The target was a methylated-DNA--[protein]-cysteine S-methyltransferase from Halothiobacillus: MLQQKQNATITYTGVETPIGLVFAAFSRGALYRISSGTETEFLQNISPTAGEVPIRADSILNDYARQILAVFTGDTPAHLPLYLETLTPFQQKVLNMTAKIPRGQVRSYGWIAQAIGSPNAHRAVGTALAQNPLPFVIPCHRVVRADGQLGSYSGGGTAVKARLLTLEEVPVAQAAGKFIVPKPFEPIYQP

The starting design was a 90-residue minibinder: MSEEIEELVKDFKSGKISFKEFMDRAYEIAKQDRDEELEAMVELEELAEENFPEGSKEAIEADAKIDEIEKLGKQFAKKKKSKKKGKKKQ

Predicted structure:
Amino acid sequence: MLQQKQNATITYTGVETPIGLVFAAFSRGALYRISSGTETEFLQNISPTAGEVPIRADSILNDYARQILAVFTGDTPAHLPLYLETLTPFQQKVLNMTAKIPRGQVRSYGWIAQAIGSPNAHRAVGTALAQNPLPFVIPCHRVVRADGQLGSYSGGGTAVKARLLTLEEVPVAQAAGKFIVPKPFEPIYQP
Amino acid sequence: MSEEIEELVKDFKSGKISFKEFMDRAYEIAKQDRDEELEAMVELEELAEENFPEGSKEAIEADAKIDEIEKLGKQFAKKKKSKKKGKKKQ
Repeated sequence: MLQQKQNATITYTGVETPIGLVFAAFSRGALYRISSGTETEFLQNISPTAGEVPIRADSILNDYARQILAVFTGDTPAHLPLYLETLTPFQQKVLNMTAKIPRGQVRSYGWIAQAIGSPNAHRAVGTALAQNPLPFVIPCHRVVRADGQLGSYSGGGTAVKARLLTLEEVPVAQAAGKFIVPKPFEPIYQP
Repeated sequence: MSEEIEELVKDFKSGKISFKEFMDRAYEIAKQDRDEELEAMVELEELAEENFPEGSKEAIEADAKIDEIEKLGKQFAKKKKSKKKGKKKQ
């Protein structure tokens, strides 16, 4: 069996977006990690990779930074390669279906579960979405609870999820400290 | 596909094990890694819905077991950090 241990240089850049500062890391020319927050938080989260010190490379990554910004502004990114080799088959099903949700729309966890052929696996879908390594780019923020409550968001908390949805012109109401997308918000899934 | 979870589902459907035994063994398998965690959750949710009414004792117990399995996901993240720090000893 071929031992494929590759020691790729991890490069990263910061991008000013409508939701604030976002950091993105690249491995072998593909987007490896992305998150909102501070540079220190970002580096702490990606540092578990043994033997690699991330290198900030704003000039080299400038074209990718523009593609990332396009995700937030609603423009169509020309090309942004994604590093997804570690996803399980179930994660791939969930994230591939999630990627099809158009900007300005949302779906429930149950809708996704039905669409991928595991109609009762609502909680497993939520767990797979929480493990999304590429939030914003794979739009897990567009998946909400059946009652319209936003639920948790690993890409920066429920308030960030609400800001992303508002940026995408999804109606978001706030009542009693909760963010809610008013119903109806999704088509009836028909196989 | 998890071979262990698949076999466990077959054992439950054939009557070799009870639903309680399925849940306990699925939890133990889910400890192994992220793929096993997700497969265990999927099969628990599907089997509970297929076999037991909402609000039944079995459905309530399945939800509680799924809560336990979800908590394992945090363990996988901590394991990666521990393994990285342990490698520095080399």

The site had two main parts: a patch around target Thr88, Phe90 and Gln91, and a loop and helix running from target Ser118 to Gln131. The binder's third helix lay across both, while its fourth met target Arg123. All structures and effects on binding described here came from computation, not experiment. Every mutation was in the binder, and the starting design served as the first lead.

## Trial 1: positions 41 and 66

Methionine 41 went to lysine and isoleucine 66 to leucine. Both had touched target Arg123, and Met41 also lay against target Ala124 and Thr127. Compared with the starting design, the pair produced much looser predicted binding. No reliable complex emerged, possibly because lysine put a charge into a snug spot beside a positive arginine.

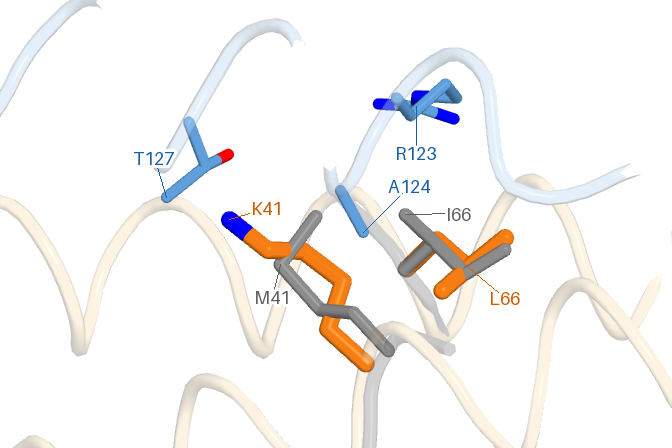
Methionine 41 to lysine and isoleucine 66 to leucine, overlaid on the earlier pose, with old side chains gray, new ones orange and target Arg123, Ala124 and Thr127 blue. The close-ups each come from a single predicted structure, whose polar contacts are dashed; the text goes by what most predictions agree on, which may be fewer bonds.

## Trial 2: positions 45, 66, 67 and 87

The mutations were glutamate 45 to arginine, isoleucine 66 to histidine, aspartate 67 to asparagine and lysine 87 to arginine. Glu45 had hydrogen-bonded to the backbone of target His122, Arg123 and Ala124. Ile66 touched that arginine, Asp67 formed a salt bridge with it, and Lys87 had no lasting contact. The expected effect on affinity was strongly detrimental, and the binding geometry became uncertain. Exposed backbone amides at the start of a helix suit a carboxylate, so Arg45 was a plausible cause.

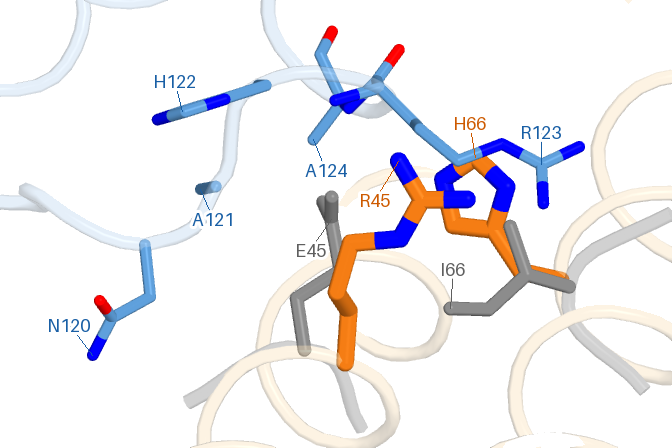
Glutamate 45 to arginine and isoleucine 66 to histidine, overlaid near target Asn120 through Ala124.

## Trial 3: positions 38 and 49

Leucine 38 and glutamate 49 both went to phenylalanine. Leu38 had rested on target Phe90, Gln91 and Thr127, and Glu49 on target Asn120. These mutations were predicted to favor binding, and the variant became the current lead. Both rings kept the old contacts, and Phe38 also reached target Ala128, perhaps filling the patch better. Binder Glu70 gained a hydrogen bond to target Thr127, while binder Arg34 and Met41 lost packing against target Gln131 and Arg123, respectively. Neither ring could be credited alone.

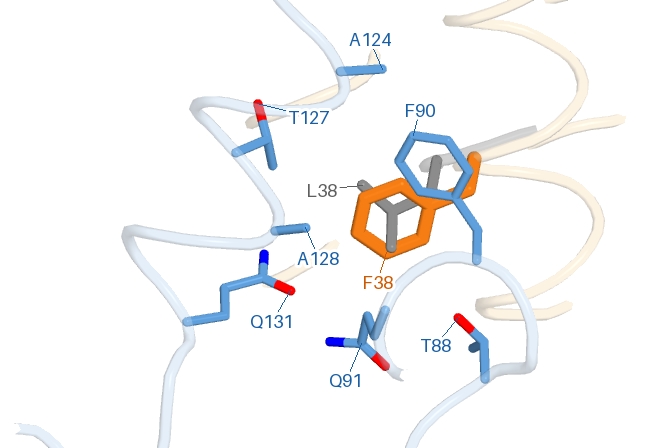
Leucine 38 to phenylalanine among target Phe90, Gln91, Thr127 and Ala128.

## Trial 4: positions 42 and 45

Valine 42, which sat against target Phe90 and Ala121, went to serine, and backbone-binding glutamate 45 went to aspartate. Modelled binding was far looser than for the current lead, with no dependable placement. Serine probably gave up nonpolar contact, and aspartate, though still acidic, may have been too short.

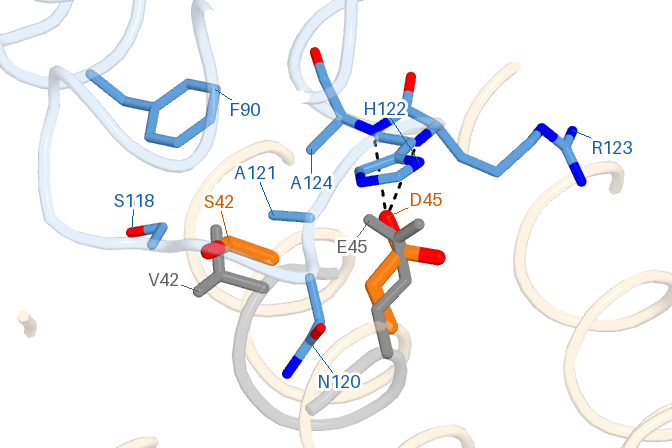
Valine 42 to serine and glutamate 45 to aspartate near target Phe90 and Ala121 through Ala124.

## Trial 5: positions 45 and 46

Glutamate 45 to aspartate was paired with glutamate 46 to lysine. Next to Glu45's hold on the target helix, Glu46 had hydrogen-bonded to the backbone and side chain of target Asn120. The computed effect on affinity was severely detrimental. No clear pose remained, plausibly because lysine cannot accept hydrogen bonds and two neighboring anchors were disturbed together.

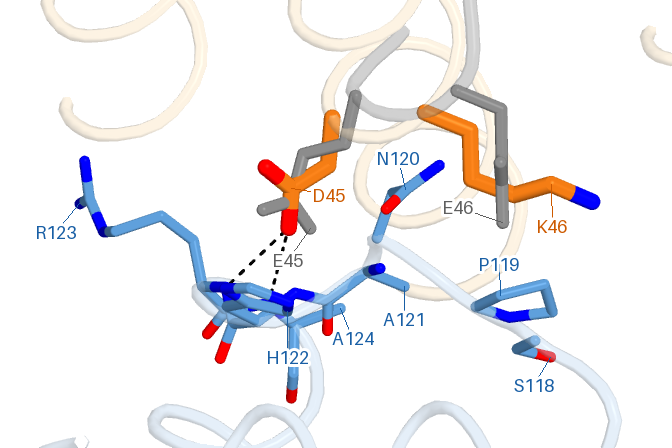
Glutamate 45 to aspartate and glutamate 46 to lysine along target Ser118 through Ala124.

## Trial 6: positions 34 and 46

Arginine 34 went to glycine and glutamate 46 to lysine. Arg34 had touched target Thr88 and hydrogen-bonded to target Gln131, while Glu46 held target Asn120. The pair strongly disfavored binding in the prediction. The binder shifted, and the new residues only grazed target Thr88 and Asn120. Losing hydrogen bonds at both ends of the site likely contributed.

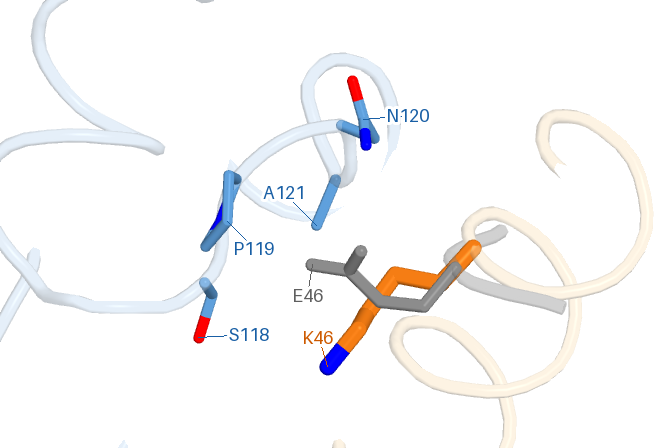
Glutamate 46 to lysine beside target Ser118 through Ala121.

## Trial 7: positions 12, 41, 46 and 49

This trial changed phenylalanine 12 to leucine, methionine 41 to isoleucine, glutamate 46 to lysine and phenylalanine 49 to glutamate. Phe12 had no regular target partner, Met41 touched target Ala124 and Thr127, and the other two met target Asn120. Predicted binding was much looser than the current lead's, and contacts could not be assigned. Lys46 was again a suspect, though any of the four might have contributed.

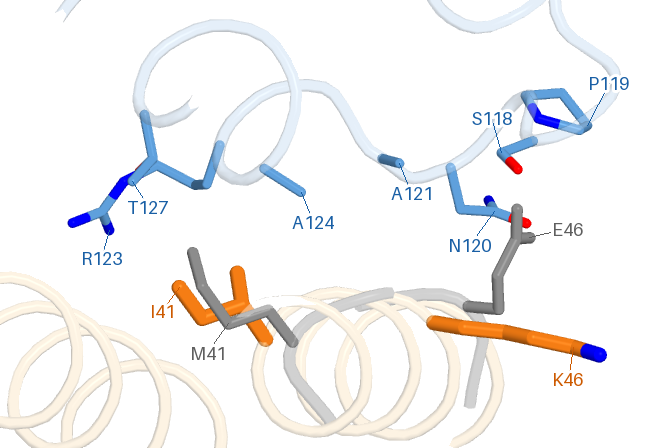
Glutamate 46 to lysine and methionine 41 to isoleucine near target Asn120, Ala124 and Thr127.

## Trial 8: positions 38 and 45

Phenylalanine 38, on the target's Phe90 patch, went to asparagine, and glutamate 45, at the start of the target helix, went to leucine. The expected effect on affinity was highly detrimental, with no trustworthy pose. The chemistry seemed inverted: a polar amide where a ring had packed, and a hydrocarbon facing backbone amides.

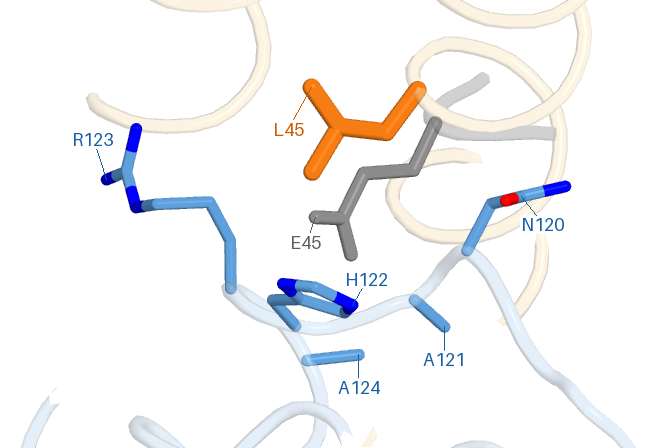
Glutamate 45 to leucine, overlaid near target His122, Arg123 and Ala124.

## Trial 9: positions 38 and 46

Phenylalanine 38 returned to leucine and glutamate 46 went to lysine, altering the partners of target Phe90 and Asn120. The mutations were computed to disfavor binding heavily, and the binder found no settled position. Because leucine had served in the starting design, Lys46 was the likelier cause.

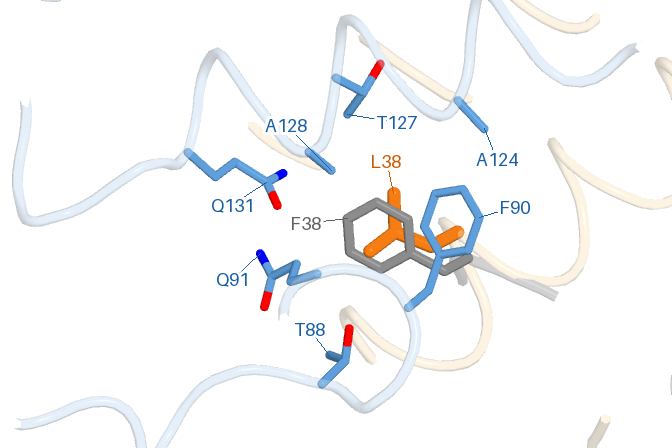
Phenylalanine 38 to leucine among target Phe90, Gln91 and Thr127.

## Trial 10: positions 38, 41, 42 and 66

Phenylalanine 38 went to glutamate, methionine 41 and valine 42 to lysine, and isoleucine 66 to leucine. Together they had covered target Phe90, Gln91 and the surface from target Ala121 to Ala128. Against the current lead, this produced far looser modelled binding and no credible complex. Burying three charges in the nonpolar center was probably too costly.

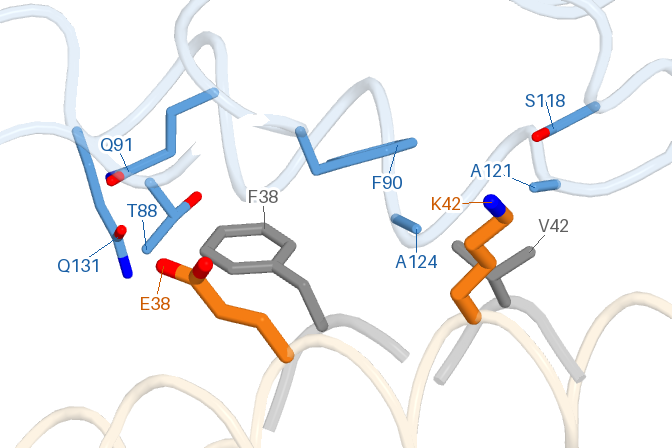
Phenylalanine 38 to glutamate and valine 42 to lysine, overlaid near target Phe90, Gln91 and Ala121.

## Trial 11: positions 41 and 46

Methionine 41, against target Ala124 and Thr127, and glutamate 46, bonded to target Asn120, both went to lysine. The predicted effect on affinity was sharply detrimental, leaving the pose unresolved. The pair likely sacrificed both packing and hydrogen bonds while adding positive charge near target Arg123.

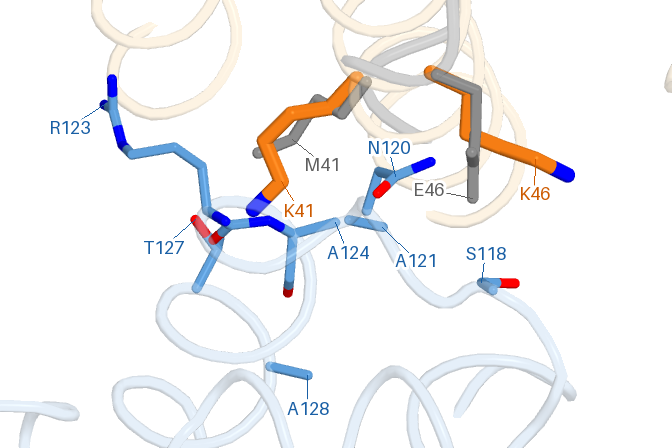
Methionine 41 and glutamate 46 to lysine, overlaid near target Asn120, Arg123 and Thr127.

## Trial 12: positions 38 and 66

Phenylalanine 38 went to serine and isoleucine 66 to asparagine. They had leaned on the target's Phe90 patch and Arg123, respectively. These mutations were expected to disfavor binding greatly. No convincing arrangement appeared, suggesting that small polar groups could not replace the lost nonpolar surface.

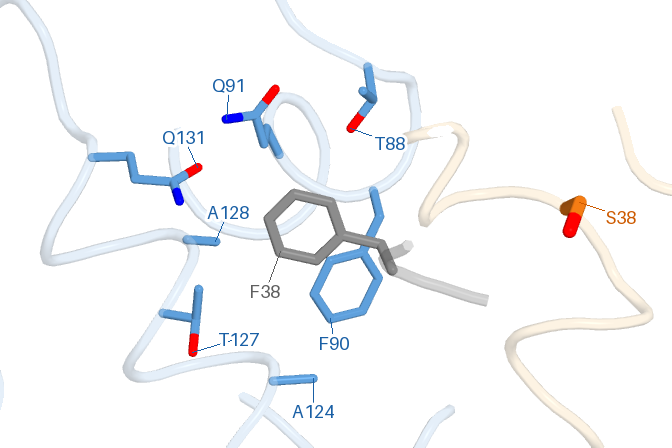
Phenylalanine 38 to serine, overlaid near target Phe90, Gln91 and Ala128.

## Trial 13: positions 5, 34, 66 and 89

The mutations were isoleucine 5 to methionine, arginine 34 to glutamate, isoleucine 66 to leucine and lysine 89 to arginine. Arg34 had met target Thr88 and Gln131, and Ile66 target Arg123. The other two lacked persistent contacts. The set produced tighter predicted binding than the current lead and was carried forward.

In a shifted pose, Glu34 still touched target Thr88 and Leu66 still touched target Arg123, which binder Met41 regained. The hydrogen bonds from binder positions 34 and 70 to target Gln131 and Thr127 disappeared, and Met5 and Arg89 found no steady partner. The contacts did not clearly explain the gain, but tolerance of Leu66 pointed to Lys41 as the problem in trial 1.

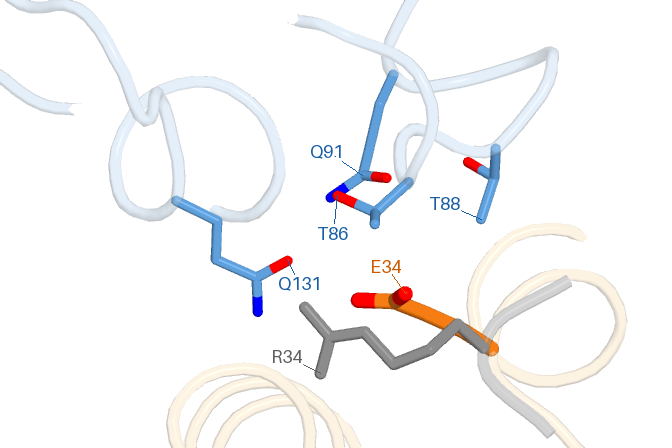
Arginine 34 to glutamate near target Thr88, Gln91 and Gln131.

## Trial 14: positions 37 and 79

Glutamate 37, which only brushed target Thr127, went to methionine, and lysine 79, with no stable target contact, went to glutamate. The computed effect on affinity was beneficial, making this the current lead. Neither new residue consistently met the target, but binder Phe38 gained contact with target Thr88, and binder Glu46 with target Ser118. The benefit was presumably indirect.

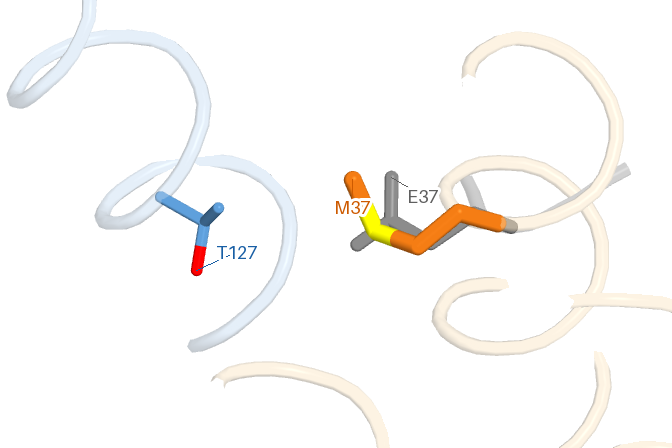
Glutamate 37 to methionine near target Thr127.

## Trial 15: positions 34 and 38

Glutamate 34 went to alanine and phenylalanine 38 to glutamate. Both had touched target Thr88, and the ring also spanned target Phe90, Gln91, Thr127 and Ala128. The pair strongly disfavored modelled binding. Ala34 scarcely reached the target, and Glu38 hydrogen-bonded to target Thr88 and Gln91 but lost target Thr127 and Ala128. The new bonds apparently could not repay lost packing and a partly buried charge.

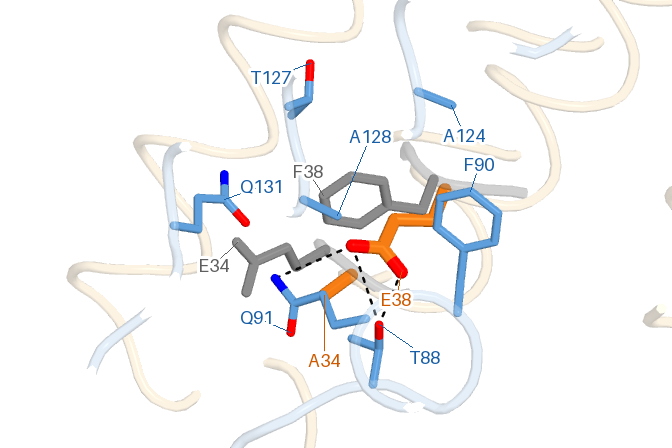
Phenylalanine 38 to glutamate and glutamate 34 to alanine near target Thr88, Phe90 and Gln91.

## Trial 16: positions 34 and 82

Glutamate 34, against target Thr88, went to tyrosine, and serine 82, which skimmed target Pro48, went to tryptophan. Predicted binding was looser than the current lead's. Tyr34 added a hydrogen bond to target Gln131, and Trp82 lay against target Tyr32 and Arg33. However, the binder moved, and its Phe38 lost target Thr88 while its Gly73 lost a backbone hydrogen bond to target Gln131. The new peripheral contacts may have compromised the central fit.

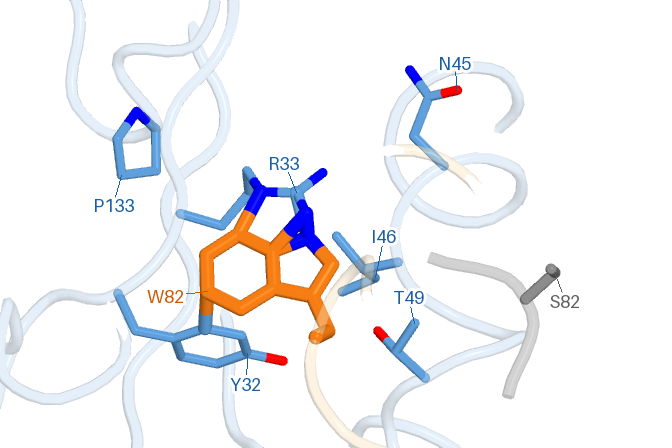
Serine 82 to tryptophan near target Tyr32 and Arg33, with the old binder overlaid on the new pose.

## Trial 17: positions 38 and 41

Phenylalanine 38 went to glutamate and methionine 41 to lysine. They had shared target Thr127, with Phe38 extending to target Phe90 and Met41 to target Arg123. The expected effect on affinity was very detrimental, and no reliable pose resulted. Even opposite charges seemed a poor substitute for nonpolar packing here.

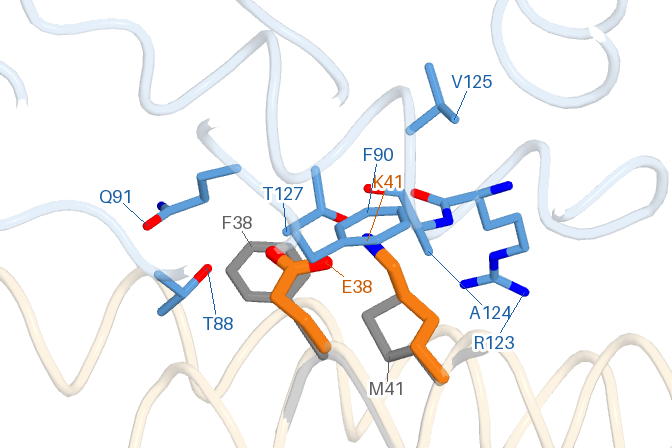
Phenylalanine 38 to glutamate and methionine 41 to lysine, overlaid near target Phe90, Arg123 and Thr127.

## Trial 18: positions 38 and 45

Phenylalanine 38, on the target's Phe90 patch, went to threonine, and glutamate 45, bonded to the target backbone, went to asparagine. The mutations were predicted to disfavor binding strongly, and the binder's placement was uncertain. Threonine probably filled too little space, while asparagine lacked glutamate's reach and charge.

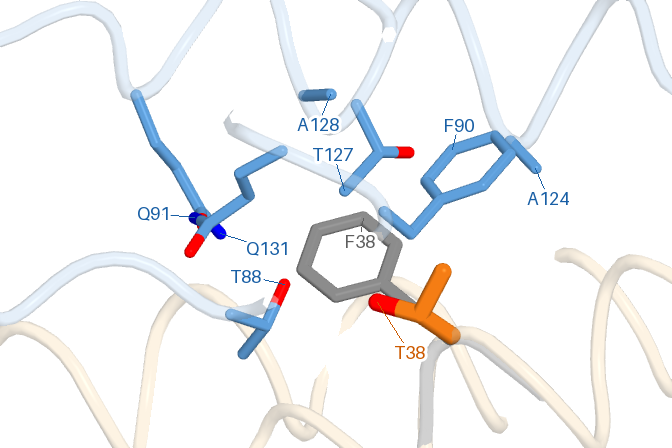
Phenylalanine 38 to threonine, overlaid near target Phe90, Thr127 and Ala128.

## The resulting design and what the target favored

The best design came from trial 14 and also carried the mutations of trials 3 and 13. It had a confidently modelled interface and far better predicted binding than the start.

Its sequence was: MSEEMEELVKDFKSGKISFKEFMDRAYEIAKQDEDEMFEAMVELEELAFENFPEGSKEAIEADAKLDEIEKLGKQFAKEKKSKKKGKKRQ

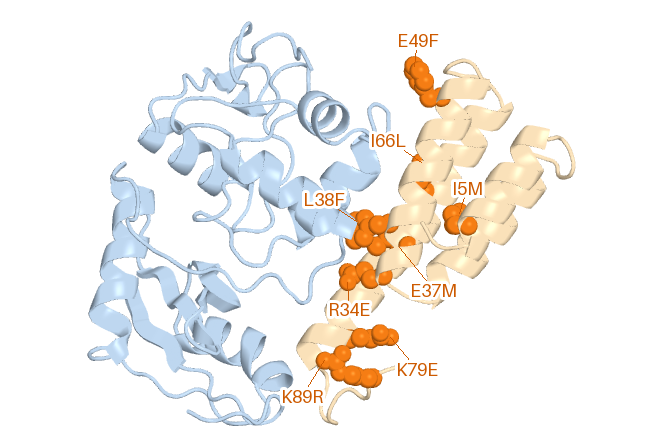
The final complex, with the target pale blue, the binder pale orange and side chains changed from the start as orange spheres.

The predictions favored a nonpolar center on the binder's third helix: a large ring at 38 bridging target Phe90 and Ala128, supported by Met41 and Val42. Beside it, they favored Glu45, long and acidic, for the backbone of target His122 through Ala124, and Glu46 for target Asn120, which binder Phe49 also touched. On the fourth helix, binder Asp63, Asp67 and Glu70 formed salt bridges with target Arg123, while leucine or isoleucine at 66 lay against it.

Every trial combined mutations, so these preferences remained inferences. The predictions argued against charged or small polar residues at binder positions 38, 41 and 42, against shortening or neutralizing Glu45, and against positive charge at 45 or 46. The periphery allowed more freedom, but extra contacts there were not favored when they came with a poorer fit at the center.